# Editing a nanobody against a CheW-like protein

The target is a bacterial CheW-like domain-containing protein: MANNISVVEDGKKQFIVVKIGSEQYGIDISYVDNIVRMQKITRVPKAQTYFKGIINLRGEIVPVMSIRTRMDLEPDVFTDVTRIIILKLEEHGVLGLIVDEVKEVVTLGPDEIDKVAYDARNSKSNFINGVGKHGEELISLFDTNSIIDESESV

The starting nanobody, numbered sequentially rather than by an antibody scheme: QVQLQESGGGLEQPGGSLRLSCATSGVNLDDVFIGWYRQAPGKQRELVATFAIDGEVIYADFVEGRFTISRDNAKNTVYLQMNGLRPEDTAVYYCHALRISPRGVSWRHYWGQGTQVTVSS

Backbone model:
């Protein structure tokens, strides 16, 4: 059984670079199952506002979340480049994340990643765990597990 | 604890009918997506039909009006009426529930053990 195997050469990791609002984020490709276009979303009443609903993805019901709303950013503006990133989360199955655009895949070595400590003064730090250096650009590295807060499912 | 128990599968001829039942416990049917998936040998499990939380029904395209999902909340039971059966409908049919937490960031899929439907060729 293949499990979370990414391309690992000399300690390098691969990230899908996405646009969320005005900033770019890297999502560890080992969590990514697929990237799909926007499609009809069936609403989920009474759920948190960042749960937009569910989609039927090739015979599977997949819950879909707005990452903008999850991060308390401006409301979604859907365009023809808006995408849903399908994440495979070991204990929860699959989750779709709505992102504004998928830009590219980058490979970063350990020397190109700086760890980011939590900073209560920066609300966005709750969702990132590193900063990647790609050429002259900085890419905030998304903490995929921060999306899931099991403490609220008492 | 959520439990889903299917029944009603069997052997049928092309064009025939079957009615599947799913007895549920540990869940309020108004709080989940509840319905049916199927899995044919060598294929991935696929949605057949489900109730959304507001009662809207979602059918897979291959159903083509032949199947009808229904439920009886007083009996905590969900049904799939299958008409116009075809050999390609041969599969294990699973009852399925999806709960999305109203207070947090979590969701959970629940599956029954499945009931075999076989349509002779």
């Amino acid at each position: 059984m293949a499990n979370n195997i990414s391309v690992v050469e000399d300690g390098k990791k691969q990230f899908i670079v996405v646009k969320i609002g005005s900033e770019q984020y890297g999502i560890d490709i080992s969590y990514v199952d697929n990237i799909v276009r926007m499609q009809k979303i069936t609403r989920v009443p009474k759920a948190q506002t960042y749960f937009k609903g569910i989609i039927n993805l090739r015979g599977e019901i997949v819950p879909v979340m707005s990452i903008r709303t999850r991060m308390d950013l401006e409301p979604d503006v859907f365009t023809d480049v808006t995408r849903i990133i399908i994440l495979k989360l070991e204990e929860h199955g699959v989750l779709g994340l709505i992102v504004d655009e998928v830009k590219e895949v980058v490979t970063l070595g350990p020397d190109e990643i700086d760890k980011v400590a939590y900073d209560a003064r920066n609300s966005k730090s709750n969702f990132i765990n590193g900063v990647g250096k790609h050429g002259e650009e900085l890419i905030s590295l998304f903490d995929t597990n921060s999306i899931i807060d099991e403490s609220e499912s008492v | 604890q959520v439990q889903l128990q299917e029944s009603g599968g069997g052997l049928e001829q092309p064009g025939g009918s079957l009615r599947l039942s799913c007895a549920t416990s540990g869940v309020n049917l108004d709080d989940v997506f509840i319905g049916w998936y199927r899995q044919a040998p060598g294929k991935q499990r696929e949605l057949v039909a489900t109730f959304a939380i507001d009662g809207e029904v979602i059918y897979a395209d291959f159903v083509e009006g032949r199947f009808t999902i229904s439920r009886d909340n007083a009996k905590n039971t969900v049904y799939l009426q299958m008409n116009g059966l075809r050999p390609e409908d041969t599969a294990v049919y699973y009852c399925h529930a999806l709960r999305i937490s109203p207070r947090g960031v979590s969701w959970r899929h629940y599956w029954g053990q499945g009931t075999q439907v076989t349509v002779s060729s």

All structures and effects on binding here were computed, not measured.

1. Where I58→A, I100→A and S101→L were made, the binder's predicted affinity slipped. In the starting design, I58 in CDR2 rested on target T42, I100 in CDR3 lay against target V44 and F51, and S101 only grazed the surface. The alanines probably gave up useful packing, but the variant had no reliable pose to confirm it. The start remained the parent.

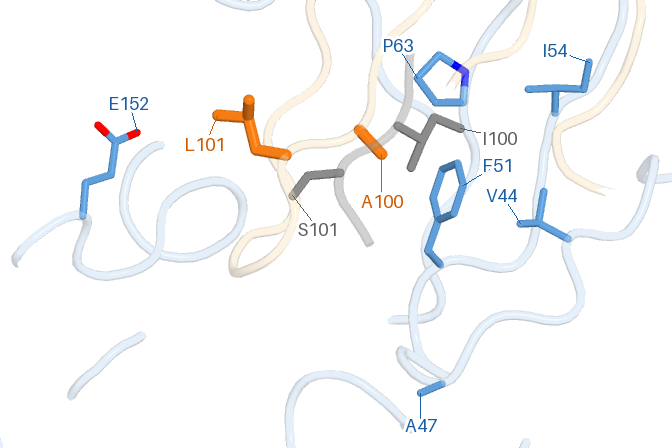
I100→A and S101→L near target V44, F51 and E152, with old side chains gray, new ones orange and target residues blue. Throughout, dashed lines are the polar contacts of just the one model drawn; only those that persist from model to model count as bonds in the text.

2. D54→A, I100→W and P102→Q left the nanobody a weaker predicted binder and were dropped. D54 in CDR2 had touched target P45, and P102 in CDR3 had made a backbone hydrogen bond to target Q48. No convincing complex emerged. With both a smaller and a larger residue tried, isoleucine may simply have suited position 100, though neither replacement came alone.

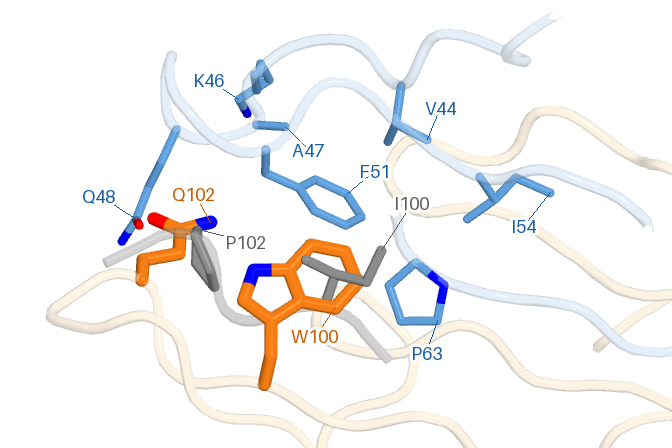
I100→W and P102→Q beside target V44, Q48 and F51.

3. Following T50→K, P102→W and S106→N, the binder was predicted to bind much more weakly. T50 in CDR2 had leaned on target I61, a hydrophobic neighbor unlikely to welcome lysine's charge. In CDR3, P102 had bonded to target Q48, while S106 had made little contact. The new placement was too uncertain to assign blame, and the parent stayed.

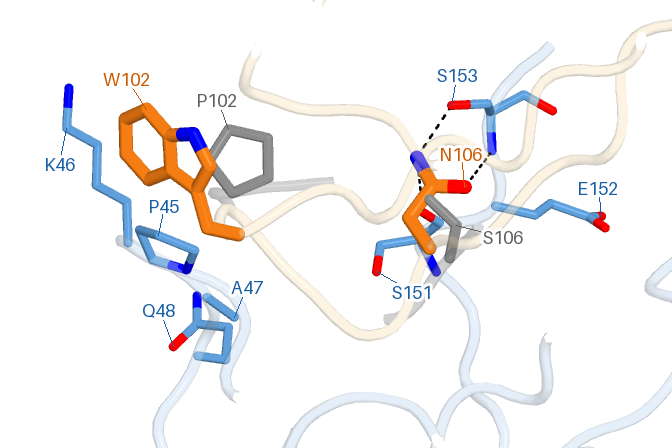
P102→W and S106→N with target K46, Q48, E152 and S153.

4. With R103→T and G104→R, both in CDR3, binding was predicted to get stronger. T103 kept the hydrogen bond to target Q48, which relied on the binder's backbone. Where glycine had only brushed the target, R104 lay along D149, S151 and E152, forming a salt bridge with D149 and a hydrogen bond with S151. Binder S101 also gained a hydrogen bond to E152. Moving the positive charge one place along plausibly brought it within reach of the target's acidic tail. This became the parent.

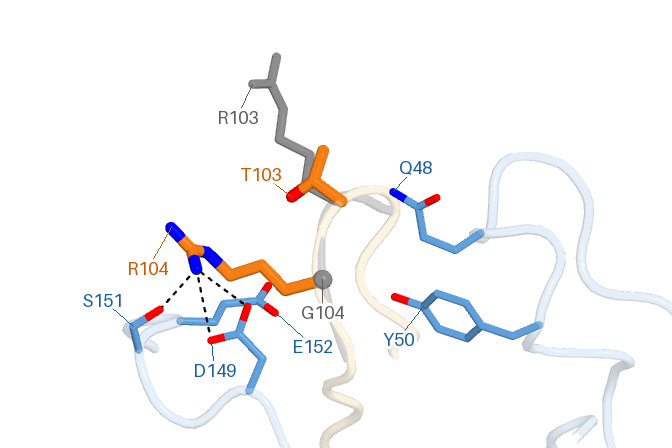
G104→R and R103→T near target Q48, D149, S151 and E152.

5. Where S101→V and R104→F were made, predicted affinity fell sharply. Valine had no hydroxyl to offer target E152, and phenylalanine had no charge to pair with target D149. Losing these polar links was a plausible cause, although no dependable pose was found. Neither edit was kept.

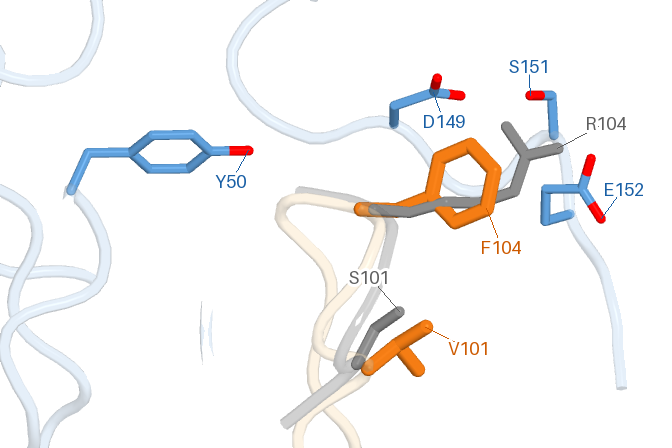
R104→F and S101→V alongside target Y50, D149, S151 and E152.

6. P102→V and S106→P left the nanobody a far weaker predicted binder, so the parent stood. P102 had held target Q48 through its backbone, and S106 had only skimmed target F51, D149 and E152. Moving a proline may have reshaped CDR3, since its ring restricts the backbone and removes an amide hydrogen, but the modelled complex was too uncertain to tell.

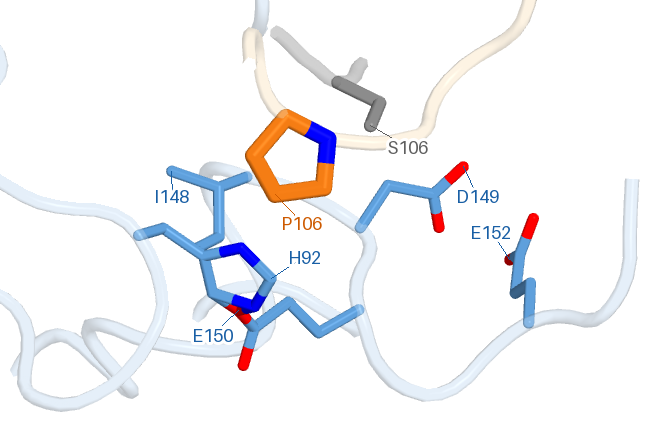
S106→P next to target H92, I148, D149, E150 and E152.

7. Following I53→V, V105→W and S106→A, the binder was expected to bind much more weakly, and the edits were discarded. I53 in CDR2 had touched target P45, while S106 had little contact. V105 had nestled among target Y50, M65, R70, I147 and I148, pairing its backbone with D149. Tryptophan may have been a poor shape for that spot, though there was no trustworthy pose to inspect.

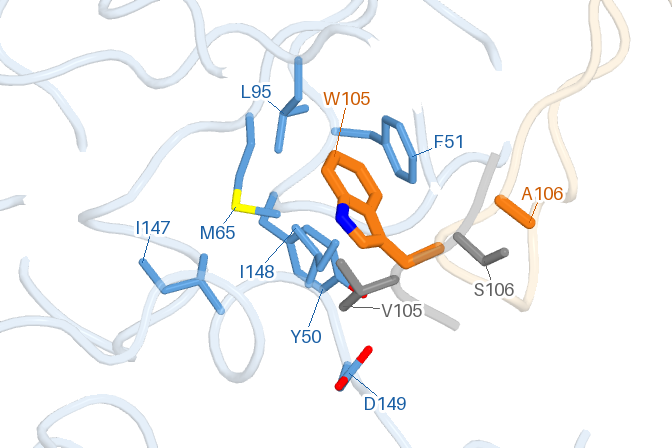
V105→W and S106→A among target Y50, M65, I147, I148 and D149.

8. The predicted effect of I100→P and V105→Y was much weaker binding. These edits replaced two hydrophobic contacts in CDR3: I100 against target V44 and F51, and V105 between target Y50 and I147. Proline could have bent the loop, or tyrosine could have fitted badly, but without a credible pose the two could not be separated. The parent was retained.

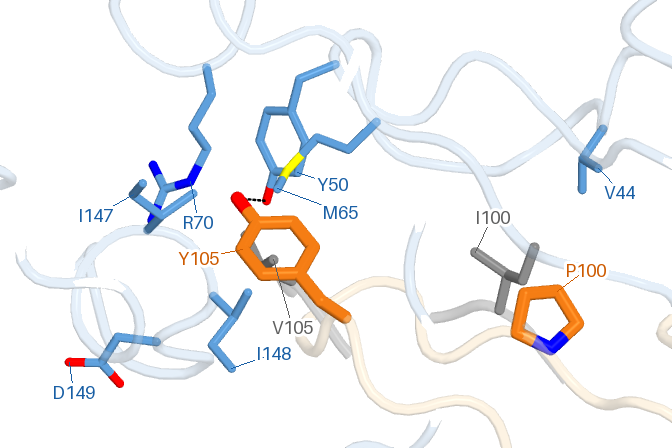
V105→Y and I100→P with target V44, Y50, R70 and I147.

9. Where D31→W and I58→N were made, predicted affinity dropped steeply, and both were set aside. D31 in CDR1 had formed a salt bridge with target K46, which tryptophan could not reproduce. I58 had rested on target T42, and asparagine, like alanine earlier, offered less hydrophobic surface. Either loss could have mattered, as the variant could not be placed reliably.

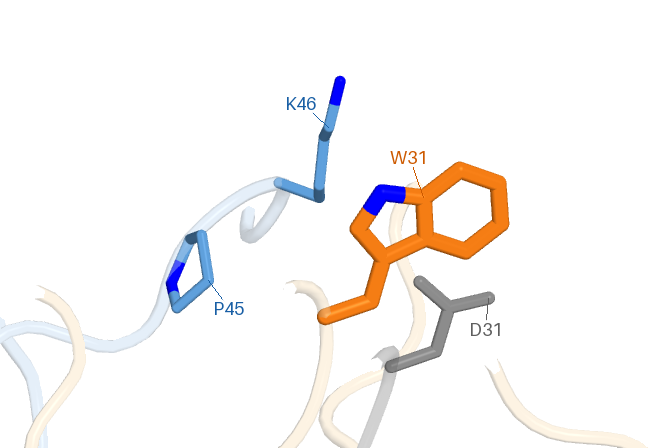
D31→W beside target P45 and K46.

10. S101→Y and P102→R left the nanobody a stronger predicted binder. Y101 gave up serine's hydrogen bond to target E152 and only brushed Q48. R102 kept the backbone bond to Q48 and added contact with target K46. Elsewhere, binder F33 and H96 reached target I61 and binder Y37 reached E60, while T50 left I61 and the salt bridges from D31 to target K46 and E56 to target K40 disappeared. The gain may have come from this wider resettling, and those polar links were evidently dispensable here. The variant became the parent.

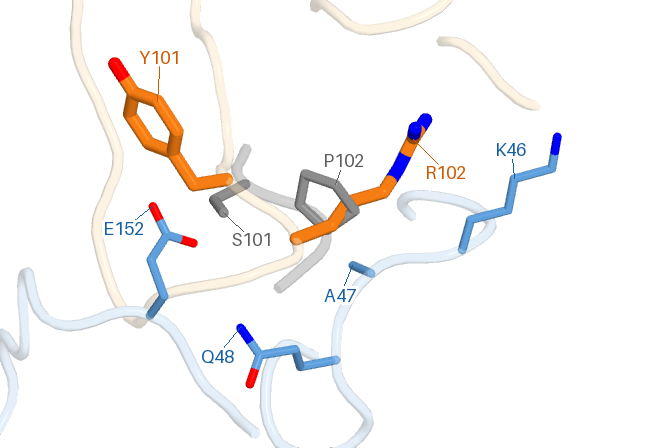
P102→R and S101→Y near target K46, A47, Q48 and E152.

11. Following I53→V, G55→T and E56→P in CDR2, the binder was predicted to bind more strongly. V53 had less contact with target P45 than isoleucine had, T55 just grazed target T42, R43 and P45, and position 56 still had no steady partner. Binder F33 moved from target I61 to T42, T50 regained I61, and D54 eased off P45. These contacts did not clearly explain the gain, though threonine and proline may have stiffened the loop. All three edits were carried forward.

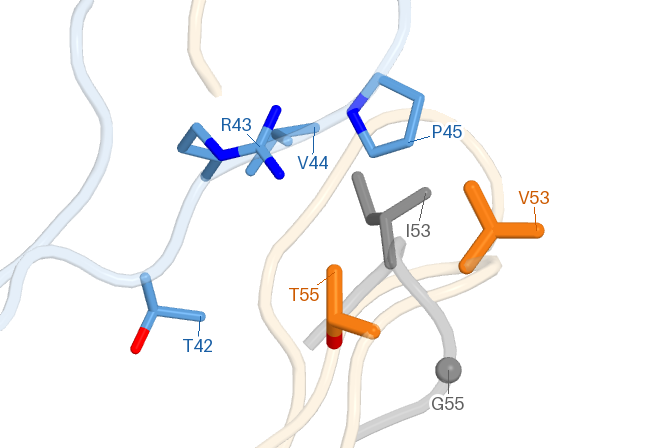
I53→V and G55→T along target T42, R43, V44 and P45.

12. With D54→E, T55→A and V105→F, binding was predicted to get much weaker. E54 reached target P45, and A55 remained peripheral. F105 kept valine's contact with target Y50 and its backbone bond to D149, but traded R70 for F51, M65, L95 and I147. Binder R104 shifted toward D149 and lost its salt bridge with target E150, while T103 lost its backbone bond to target S153 and S106 its bond to H92. The ring may have gained packing at the expense of its neighbors' polar contacts. The parent was unchanged.

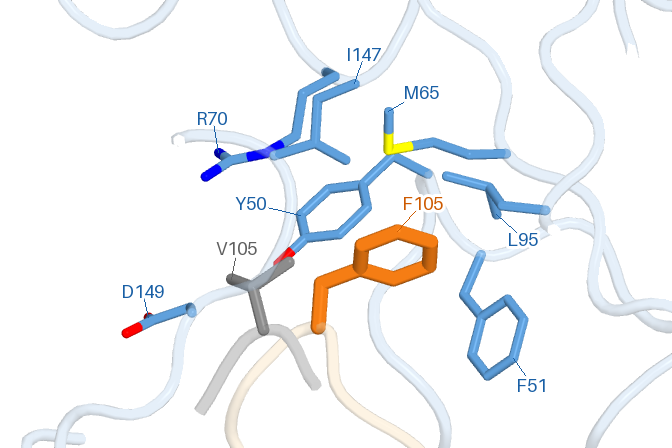
V105→F amid target Y50, F51, M65, L95 and I147.

13. Where Y101→S and W107→Y were made in CDR3, predicted affinity slipped. S101 lacked the backbone bond that Y101 had by then formed with target Q48. W107 had covered target P63, M65, L89, H92, L95 and I148 and hydrogen-bonded to the backbone of H92. The smaller tyrosine picked up F51 but lost M65, L89 and that bond, suggesting this broad patch suited tryptophan better. Binder R102 and T103 lost hydrogen bonds too, and neither edit was adopted.

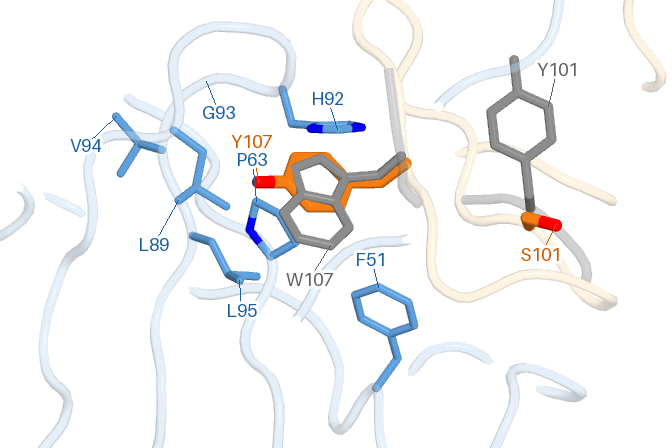
W107→Y and Y101→S with target F51, P63, L89, H92 and L95.

14. F33→H, R104→G and R108→K left the nanobody a far weaker predicted binder. In CDR1, H33 kept target V44 and I54, lost T42 and bonded to the backbone of R43. In CDR3, G104 made a backbone bond to target Y50 but gave up arginine's salt bridges with E150 and E152. K108 had no steady contact, whereas R108 had engaged target H92 and E150. Binder T103 and S106 also lost bonds. A looser grip on the acidic tail was the likeliest explanation, and the parent stayed.

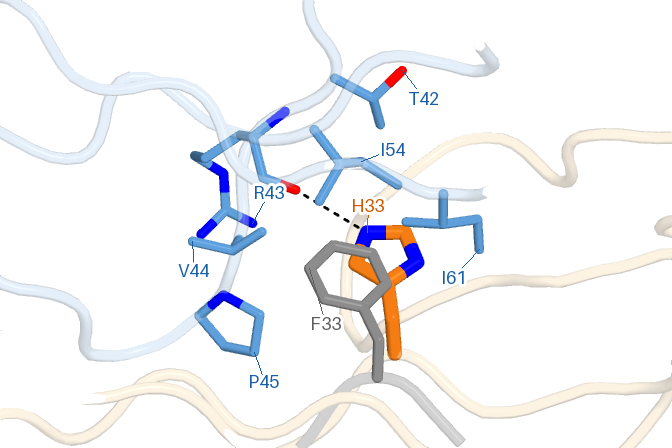
F33→H against target T42, R43, V44 and I54.

15. Following V105→H and S106→Y, the binder was predicted to bind much more weakly. H105 retained valine's contacts and added a hydrogen bond to target Y50. Y106 kept the bond to target E150 and lay against H92 and I148, but lost serine's bond to H92. Meanwhile, binder T103 let go of target E152 and S153, and R104 no longer lay against E150. The larger side chains may have unseated the tail, and they were not kept.

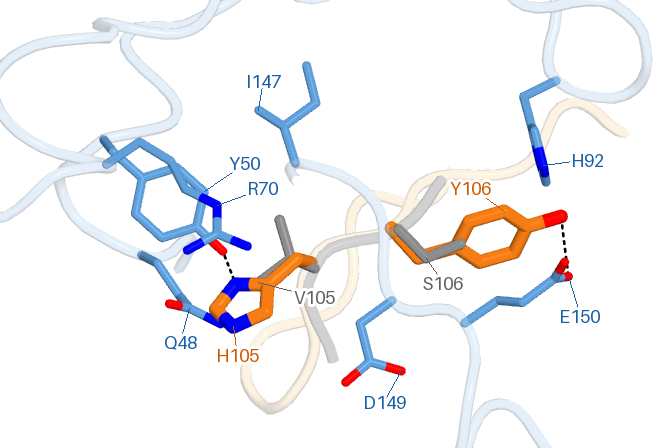
V105→H and S106→Y near target Y50, R70, H92, D149 and E150.

16. The computed effect of L98→W and V105→I was much weaker binding. L98 in CDR3 had sat on target I61 and P63, while V105 had touched Y50, R70 and D149. Both edits added bulk to existing contacts, so crowding was plausible, but no reliable pose showed whether isoleucine's single extra carbon mattered. The parent stood.

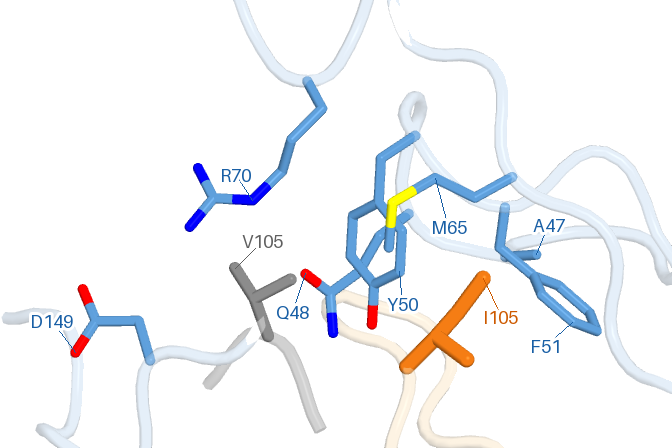
V105→I, with the variant laid onto the parent's pose, near target Y50, F51, R70 and D149.

The best design came from round 11 and carried I53→V, G55→T, E56→P, S101→Y, P102→R, R103→T and G104→R. It had a confidently modelled interface and was predicted to bind far better than the start.

Its sequence: QVQLQESGGGLEQPGGSLRLSCATSGVNLDDVFIGWYRQAPGKQRELVATFAVDTPVIYADFVEGRFTISRDNAKNTVYLQMNGLRPEDTAVYYCHALRIYRTRVSWRHYWGQGTQVTVSS

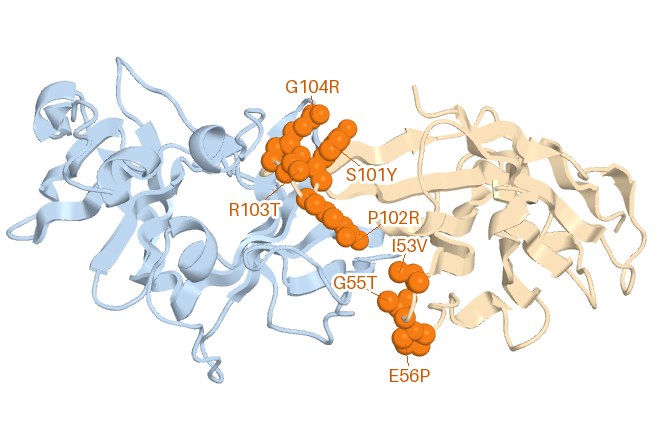
The whole final complex, with the target pale blue, the binder pale orange and side chains that differ from the start as orange spheres.

For this target, the predictions favor hydrophobic packing next to a polar grip on the acidic tail. Binder F33 and I58 covered target T42 and I54, I100 met F51, and W107 spanned the patch around P63, L89 and L95. Target I61 was held by binder L47, T50, H96 and L98, with a hydrogen bond from Y37 to its backbone.

The polar grip favored arginines at binder 104 and 108, facing target E150 and, for R104, E152. It also favored small hydroxyl-bearing residues at 103 and 106, and a CDR3 backbone placed to bond with target Q48, D149 and S153. Y101 and R102 were favored as a pair, as were the three CDR2 edits as a set.

The predictions argue against enlarging V105, replacing I58, I100 or S106, shrinking W107, or removing the charge at 104. Because edits always came in groups, these are patterns rather than isolated effects. Extra local contacts did not pay off when the bonds to the target's tail were lost.